The target was the C-terminal domain-containing protein of a TetR/AcrR family transcriptional regulator from Streptomyces. Its site was a largely helical surface, with loops at one side, where hydrophobic patches lay among charged side chains.

Target sequence: MRYCGRLLQLLLWSSSLRTLRMGIAEAERVPEIASGYHEAVFEAPTARISAYVSQTWGMTPEEARDTAQAIVGRTVHPELVQALLGTRKPIAEHPDKTALATDVDLNRIAASVRQLLPGKPTHS

The starting binder, a 70-residue minibinder with two helices joined by a loop: PSEETRRLMEAIFAVFDLVIDLYFKGEDEGEEEAESEDEEELNRRQLRAAMDLLDRLLDDYDEDRREEAR

Predicted structure:
């Protein structure tokens, strides 16, 4: 959970947003520029979460990957899109790796993750 | 984009990758293995320096885009 919060905090940092906007603006002219951002910010977290979910809930690799992609998506949405469009203020300060900004809503992220995880412990 | 702008974009993404690595250091190591206070302090200084560098490179990129739009 704290990993997802730290991910969102980094993405809401003003310089992260400026970097993403640059990649989007240049994607047609220089497509290789944006692919590195996507890998570091989305693909690597997805793989990390996929491994954790697979081990903890015993999912198949395919189920774990699909679940991890959904978790990453719900972690960043809607805050990332709002910040990219300028309808949400970015975090201007360098992100603090030991404390989350108050703009990061861990309760929303946790609720979304709880809905995405299969098989709450069931007792017959 | 010009050669100067292209090199600047490549530098920005390279520094951004470094920021990612420094920001999530320790998370990949997972287990609460003992990190010395000296290692944590070095990581914070490196992270701050990388973030400062990224800010400067992005400012340069914005200036180059403005000049190309003239």
């Amino acid at each position: 959970m704290r990993y997802c919060g730290r991910l969102l905090q980094l993405l809401l940092w003003s310089s992260s947003l400026r970097t993403l906007r640059m990649g989007i603006a240049e994607a047609e002219r220089v497509p290789e520029i944006a692919s590195g951002y996507h890998e570091a910010v989305f693909e690597a977290p997805t793989a990390r979460i996929s491994a954790y979910v697979s081990q903890t809930w015993g999912m198949t690799p395919e189920e774990a990957r699909d679940t991890a992609q959904a978790i990453v998506g719900r972690t960043v949405h809607p805050e990332l899109v709002q910040a990219l469009l300028g309808t949400r203020k970015p975090i201007a300060e360098h992100p603090d790796k030991t404390a989350l900004a108050t703009d990061v809503d861990l309760n929303r992220i946790a609720a979304s993750v709880r809905q995405l995880l299969p098989g709450k412990p069931t007792h017959s | 984009p010009s050669e100067e702008t292209r090199r600047l974009m490549e530098a920005i993404f390279a520094v951004f990758d470094l920021v990612i690595d420094l920001y999530f250091k320790g998370e990949d190591e997972g287990e609460e293995e003992a990190e010395s206070e000296d290692e944590e302090e070095l990581n914070r200084r490196q992270l701050r320096a990388a973030m400062d560098l990224l800010d400067r490179l992005l400012d340069d990129y914005d200036e180059d885009r403005r000049e190309e739009a003239r």

All structures and binding outcomes here were computed, with designs judged by a model's score for the interface, and nothing was measured. Each mutant was made from the incumbent, the best design up to that point, and compared with it. Residues belong to the binder unless assigned to the target.

## Mutant 1: M9I + D52E

Met9, in the first helix, lay against target Met22, Glu26 and Ile33, while Asp52, in the second, grazed target His94. Predicted affinity was higher, and this mutant became the incumbent. Both new residues kept the old partners, so their contacts did not explain the gain.

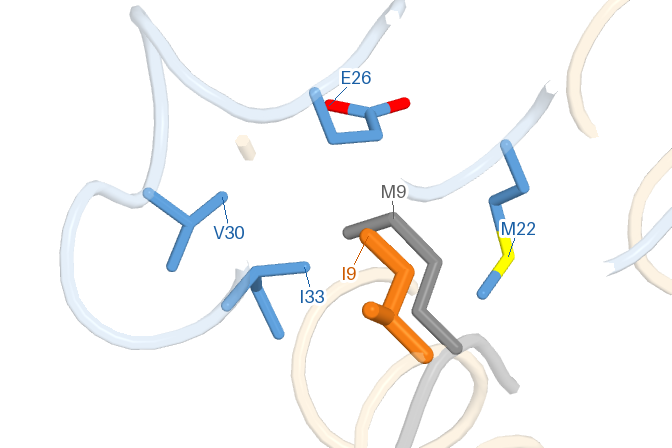
M9I beside target Met22, Glu26, Val30 and Ile33, with the old side chain gray, the new one orange and the target blue. In every panel, a dashed line is a polar contact in that particular model; the text counts only contacts that most of the models share.

## Mutant 2: F16I + Y61F

Phe16 touched target Ser16, Thr19 and Val41; Tyr61, in the second helix, rested on target Met22 and hydrogen-bonded to Glu26. The pair was expected to hurt binding. Ile16 met target Thr19 and Tyr37, and Phe61 kept only Met22. Removing the hydroxyl that bonded to the glutamate was one plausible cost.

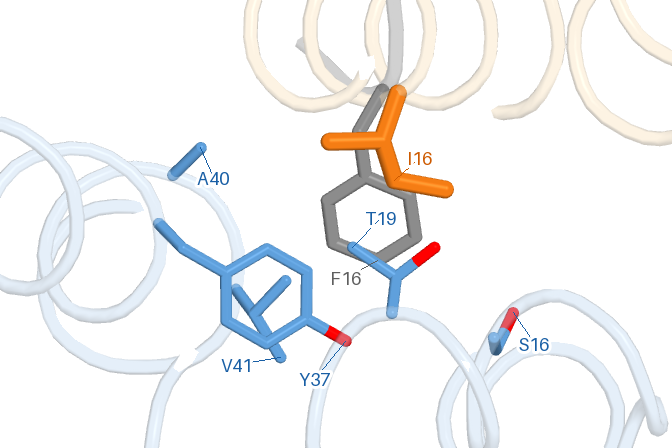
F16I with target Ser16, Thr19, Tyr37, Ala40 and Val41.

## Mutant 3: E27H + R65D

The loop residue Glu27 formed salt bridges with target Arg2 and Arg6, and Arg65 sat near the like-charged target Arg29. This mutant was inferior by the score. His27 hydrogen-bonded to target Arg6 and the Lys97 backbone, but the salt bridges were gone. Asp65 probably just exchanged one repulsion for another, now with target Glu26.

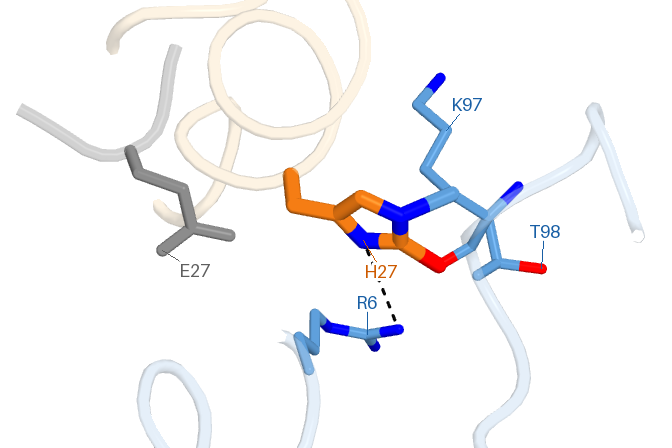
E27H with target Arg6, Lys97 and Thr98, the old binder laid onto the new pose.

## Mutant 4: P1D + L58D

Pro1 touched target Arg29, and Leu58, in the second helix, nestled against target Ser15 and Arg18. Predicted affinity was far lower, and the model could not place the binder with confidence. Despite the nearby arginines, putting a carboxylate where leucine had packed may have been costly, since charged groups resist losing their water.

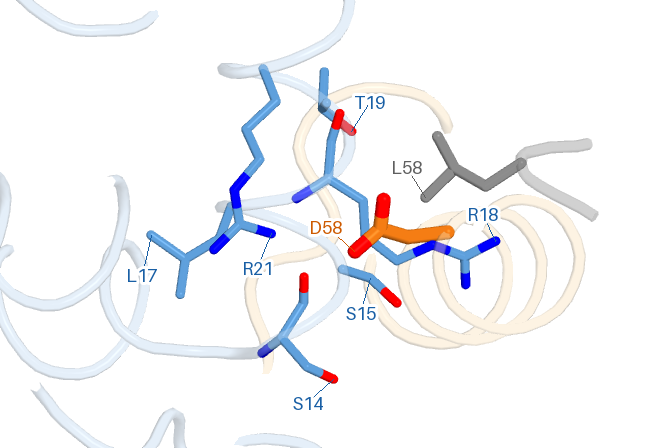
L58D laid onto the earlier pose, near target Ser15, Arg18 and Thr19.

## Mutant 5: F24M + L54I

Phe24, at the end of the first helix, covered target Tyr3, Arg6 and Leu7; Leu54 leaned on target Trp13. The score was essentially unchanged, so the incumbent stayed. Met24 held the same partners and added target Leu10, while Ile54 only brushed target Ser15 and Thr19. A flexible hydrophobic chain apparently could stand in for the ring.

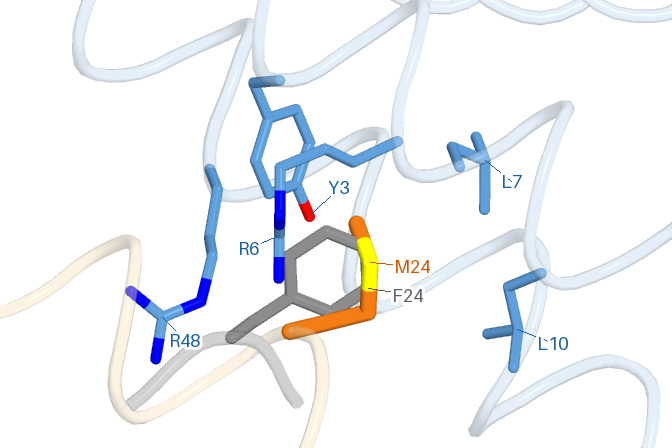
F24M with target Tyr3, Arg6, Leu7, Leu10 and Arg48.

## Mutant 6: P1M + E27D

Pro1 rested on target Arg29, while Glu27 paired with target Arg2 and Arg6 and touched Tyr3. The mutant proved superior by the score and took over as incumbent. Met1 reached target Val30 as well as Arg29, and the shorter Asp27 retained the Arg6 salt bridge. Extra hydrophobic contact with the charge preserved may explain the gain, though neither mutation was tested alone.

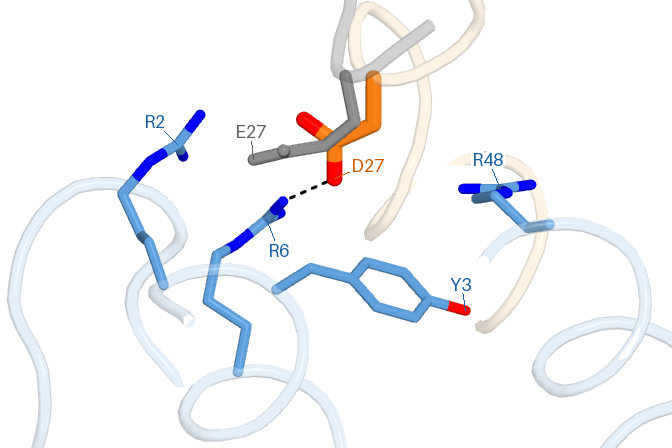
E27D with target Arg2, Tyr3, Arg6 and Arg48.

## Mutant 7: M51A + D55H

In the second helix, Met51 contacted target Trp13, His94 and Pro95, and Asp55 hydrogen-bonded to target Ser15 and His94. Predicted affinity hardly moved, and the incumbent remained. Ala51 still touched target Trp13 and His94, but His55 lost both hydrogen bonds, which suggested that they contributed little.

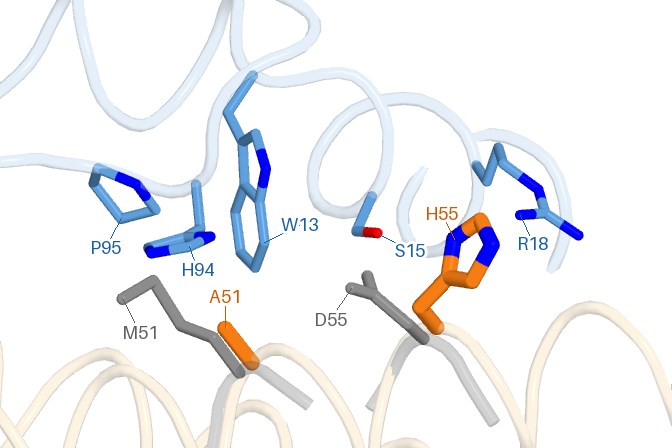
M51A + D55H with target Trp13, Ser15, Arg18, His94 and Pro95.

## Mutant 8: F13H + F16A

These rings sat a helical turn apart, Phe13 on target Ile33, Gly36 and Tyr37, and Phe16 on target Ser16, Thr19, Tyr37 and Val41. Replacing both was expected to hurt severely. No reliable pose emerged, probably because one ring turned polar and the other vanished from the same hydrophobic patch.

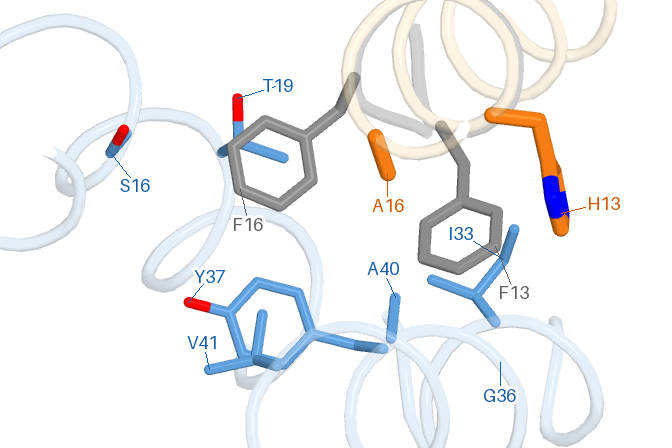
F13H + F16A laid onto the earlier pose, near target Thr19, Ile33, Tyr37 and Val41.

## Mutant 9: I12M + V19W

In the first helix, Ile12 touched target Met22, and Val19 skimmed target Leu10 and Trp13. The result was far inferior by the score. The binder shifted, with Trp19 against target Arg6, Gln9, Leu10 and Pro95 and Met12 against target Thr19, Tyr37 and Val41. Met1 lost its hold, and Ile9 left target Met22. The new side chains seemed not to fit the original arrangement.

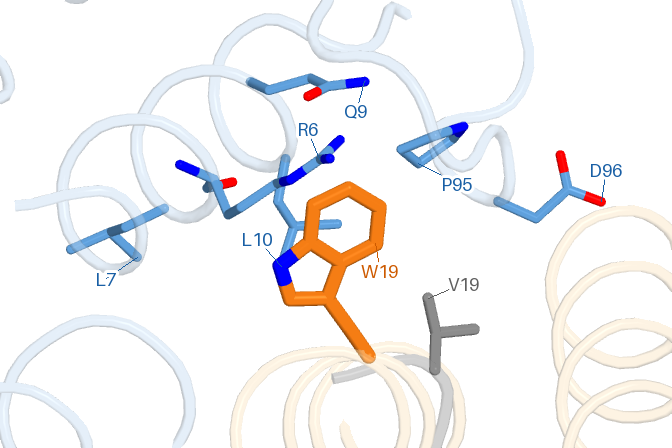
V19W with target Arg6, Gln9, Leu10 and Pro95, the old binder laid onto the new pose.

## Mutant 10: F16A + D38E

Phe16 lay on target Ser16, Thr19, Tyr37 and Val41, whereas Asp38 had no lasting target contact. Predicted affinity was about level, leaving the incumbent in place. Ala16 touched only target Tyr37, and Glu38 remained uninvolved. Phe13 picked up target Thr19 and Met22, perhaps compensating in a way histidine could not in mutant 8.

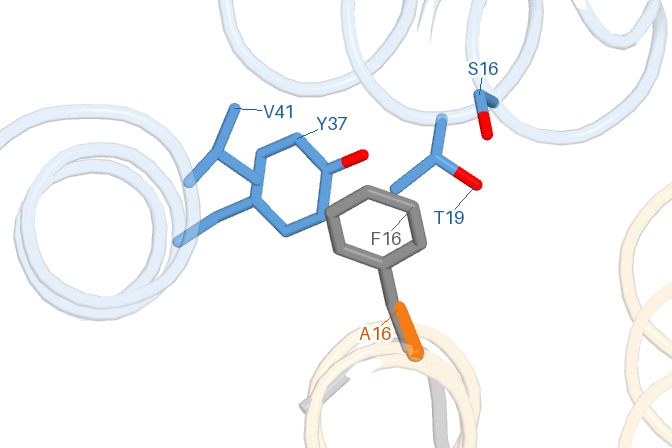
F16A with target Ser16, Thr19, Tyr37 and Val41.

## Mutant 11: I12V + E29L

Ile12 sat on target Met22, and Glu29, in the loop, barely reached target Gln55. The pair was expected neither to help nor to hurt and was not kept. Val12 preserved its contact, and Leu29 found target Tyr3, Ile49 and Tyr52. That packing may have been offset by the loss of the salt bridge from Asp28 to target Arg48.

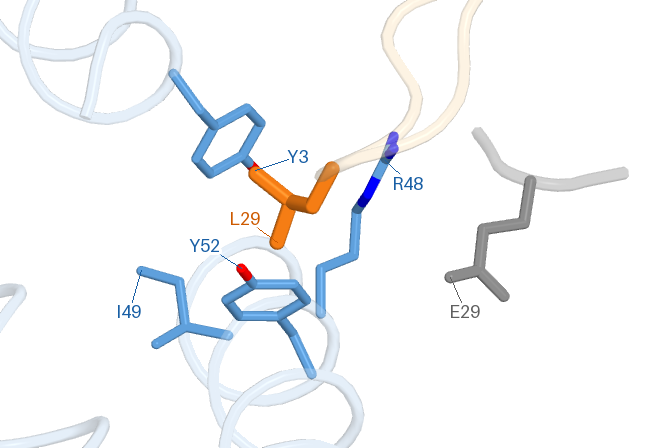
E29L with target Tyr3, Arg48, Ile49 and Tyr52, the old binder laid onto the new pose.

## Mutant 12: F16A + R48V

Phe16 occupied its patch around target Tyr37, and the binder's own Arg48, in the second helix, grazed target His94. Predicted affinity was much lower. Ala16 touched only target Ala40, Val48 had no stable partner, and Lys25 lost its backbone hydrogen bond to target Lys97. Since mutant 10 tolerated F16A, the fault plausibly lay with R48V or the combination; valine is a poor helix former.

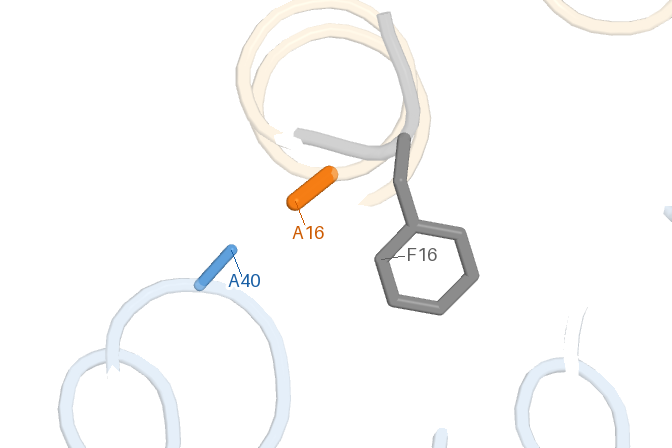
F16A with target Ala40, the old binder laid onto the new pose.

## Mutant 13: F13L + E33G

Phe13 pressed against target Ile33, Gly36 and Tyr37, while Glu33, in the loop, made no sustained contact. The score showed no real difference, and the incumbent stood. Leu13 touched target Met22, Ile33 and Tyr37, and Gly33 remained free. Hydrophobic bulk, rather than an aromatic ring, appeared sufficient at position 13.

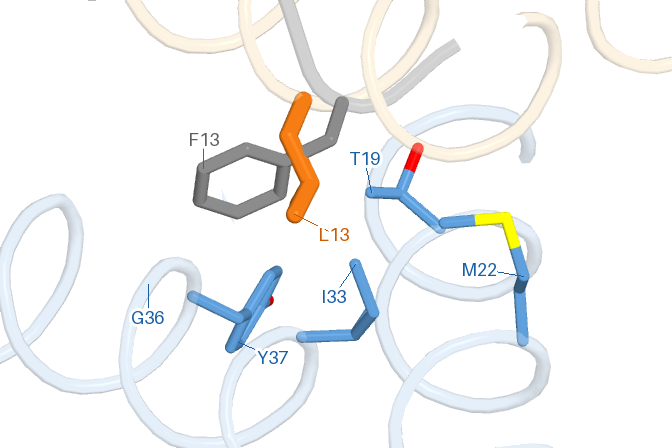
F13L with target Thr19, Met22, Ile33, Gly36 and Tyr37.

## Mutant 14: E4K + I9V

Glu4 had no regular partner on the target, and Ile9 met target Met22, Glu26 and Ile33. With predicted affinity much the same, neither mutation was carried forward. Lys4 stayed clear of the target, and Val9 kept the isoleucine's partners, so a smaller branched side chain seemed adequate.

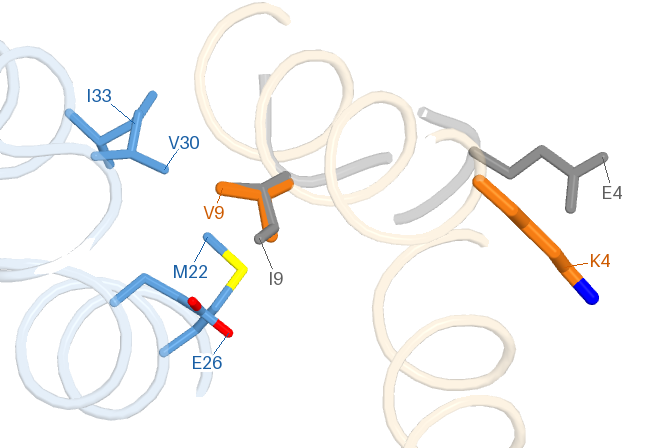
E4K + I9V with target Met22, Glu26, Val30 and Ile33.

## Mutant 15: V19A + N43R

Val19 lightly touched target Leu10 and Trp13, and Asn43, in the second helix, hydrogen-bonded to target Lys97. These mutations were expected to hurt greatly. The pose shifted, leaving Ala19 on target Leu10, Arg43 unpartnered and Met1 detached. Arginine may have been repelled by the lysine, or position 19 may have needed valine's size to seat the helix.

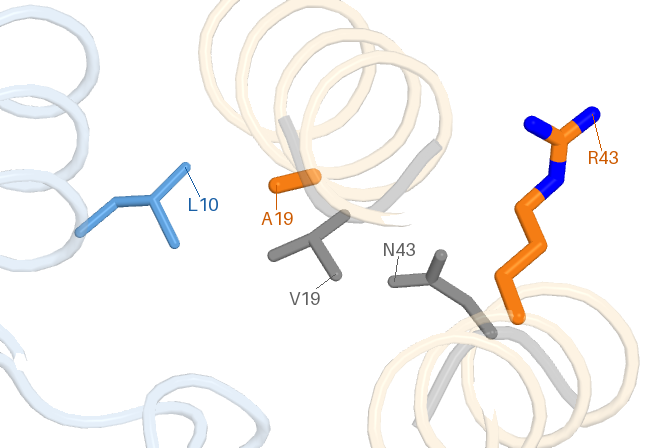
V19A + N43R with target Leu10, the old binder laid onto the new pose.

## Mutant 16: I9M + L54M

Ile9 contacted target Met22, Glu26 and Ile33, and Leu54 contacted target Trp13 and Ser15. Predicted affinity came out lower. Both methionines kept those partners, and Met54 added target Thr19, though Met1 slipped off target Val30. Together with mutant 1, this hinted that position 9 preferred a branched side chain, which has less flexibility to lose on binding.

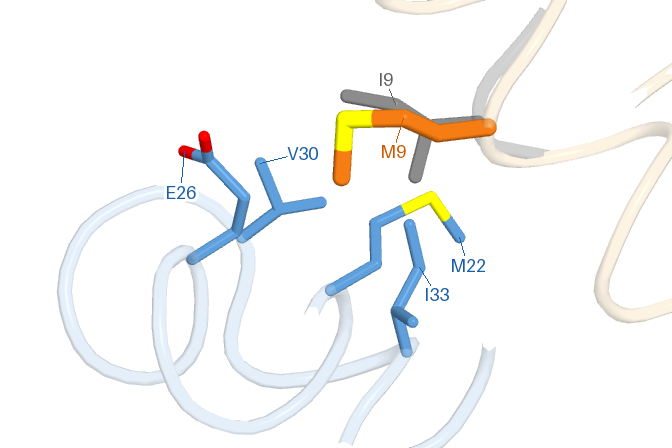
I9M with target Met22, Glu26, Val30 and Ile33.

## Mutant 17: E10Y + D17M

Along the first helix, Glu10 sat near the like-charged target Glu32, and Asp17 just reached target Ala40. The pair was expected to help binding, making this mutant the incumbent. Tyr10 lay against target Val30, Glu32 and Ile33 and hydrogen-bonded to Glu32, while Met17 settled on target Ala40. Relieved repulsion and wider hydrophobic coverage probably both contributed.

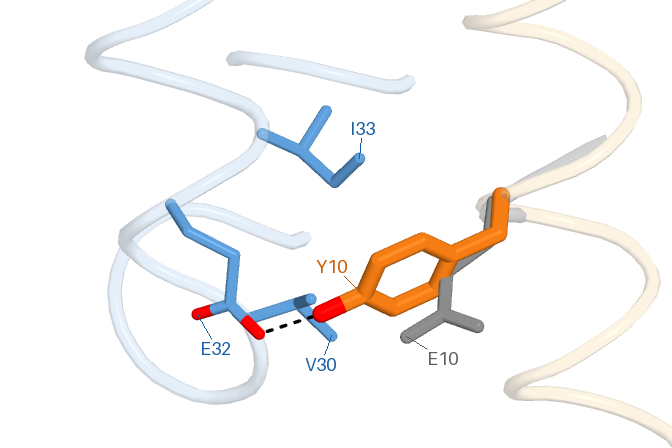
E10Y with target Val30, Glu32 and Ile33.

## Mutant 18: F13H + E35M

Phe13 rested on target Ile33, Gly36 and Tyr37, and the loop residue Glu35 had no consistent contact. By the score, this mutant was greatly inferior. The binder moved, His13 touched only target Ala40, and Met35 found no partner. Histidine had now featured in two large losses while leucine was tolerated, suggesting that this patch disfavored a polar ring.

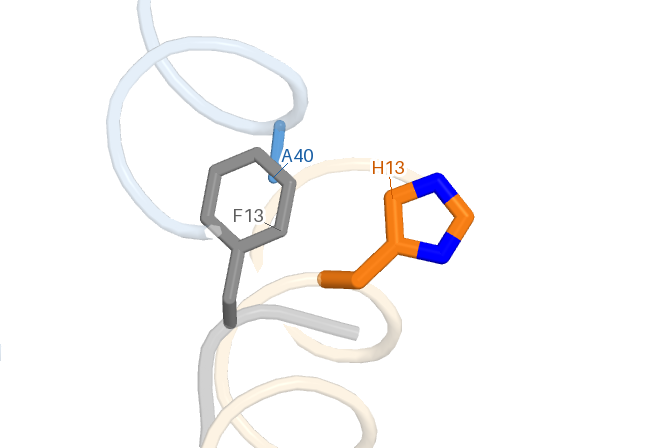
F13H with target Ala40, the old binder laid onto the new pose.

## Mutant 19: L22R + L54K

Leu22 made a backbone hydrogen bond with target Lys97, and Leu54 lay on target Trp13 and Ser15. Predicted affinity was lower. Lys54 traded its packing for hydrogen bonds to target Ser15 and Thr19, while Arg22, Tyr23 and Asn43 all lost contact with target Lys97. As in mutant 15, an arginine near that lysine may have been unwelcome.

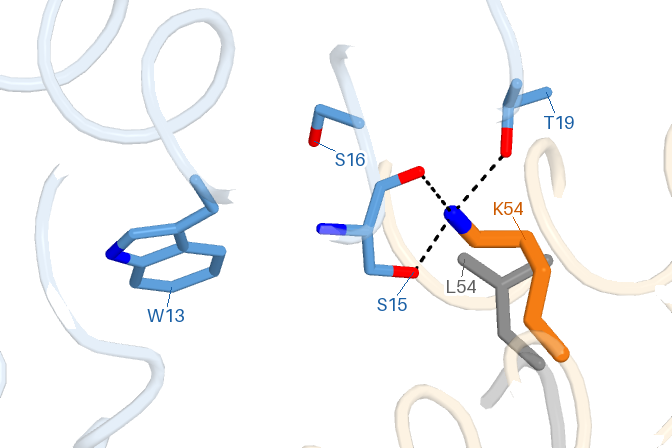
L54K with target Trp13, Ser15, Ser16 and Thr19.

## What the predictions favored

The best design was mutant 17, which carried P1M + M9I + E10Y + D17M + E27D + D52E. It was far superior to the start by the score, and its interface was predicted with confidence.

Final sequence: MSEETRRLIYAIFAVFMLVIDLYFKGDDEGEEEAESEDEEELNRRQLRAAMELLDRLLDDYDEDRREEAR

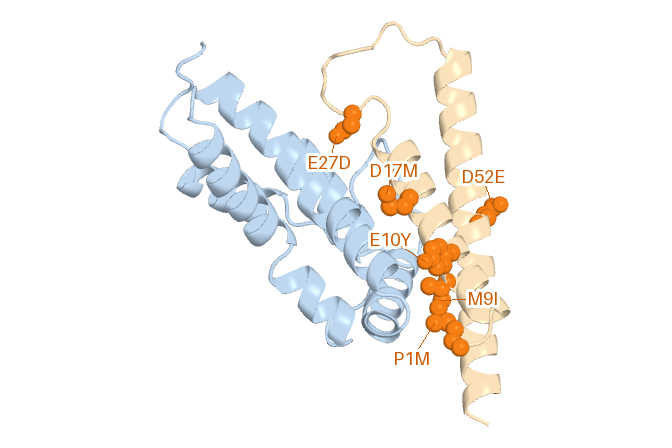
The final complex, with the target pale blue, the binder pale orange and side chains that differ from the start as orange spheres.

Because mutations came in pairs, preferences at single positions remained inferences. The predictions favored a hydrophobic face on the first helix: isoleucine or valine at 9, phenylalanine or leucine at 13, and methionine at 1 and 17, covering target Met22, Val30, Ile33, Tyr37 and Ala40. Tyrosine suited position 10, beside target Glu32, and phenylalanine or methionine suited 24, over target Tyr3 and Leu7. Phe16 was dispensable in only one setting, and Val19 was safest left alone.

Elsewhere they favored an acid at 27 for target Arg6, Asn43 for target Lys97, and Tyr61 for target Glu26. The second helix did best with leucine or isoleucine at 54 and leucine at 58, near target Trp13, Ser15 and Arg18. The changes to avoid, by these predictions, were histidine at 13, charges at 54 or 58, arginine near target Lys97, and any new contact gained by displacing the first helix.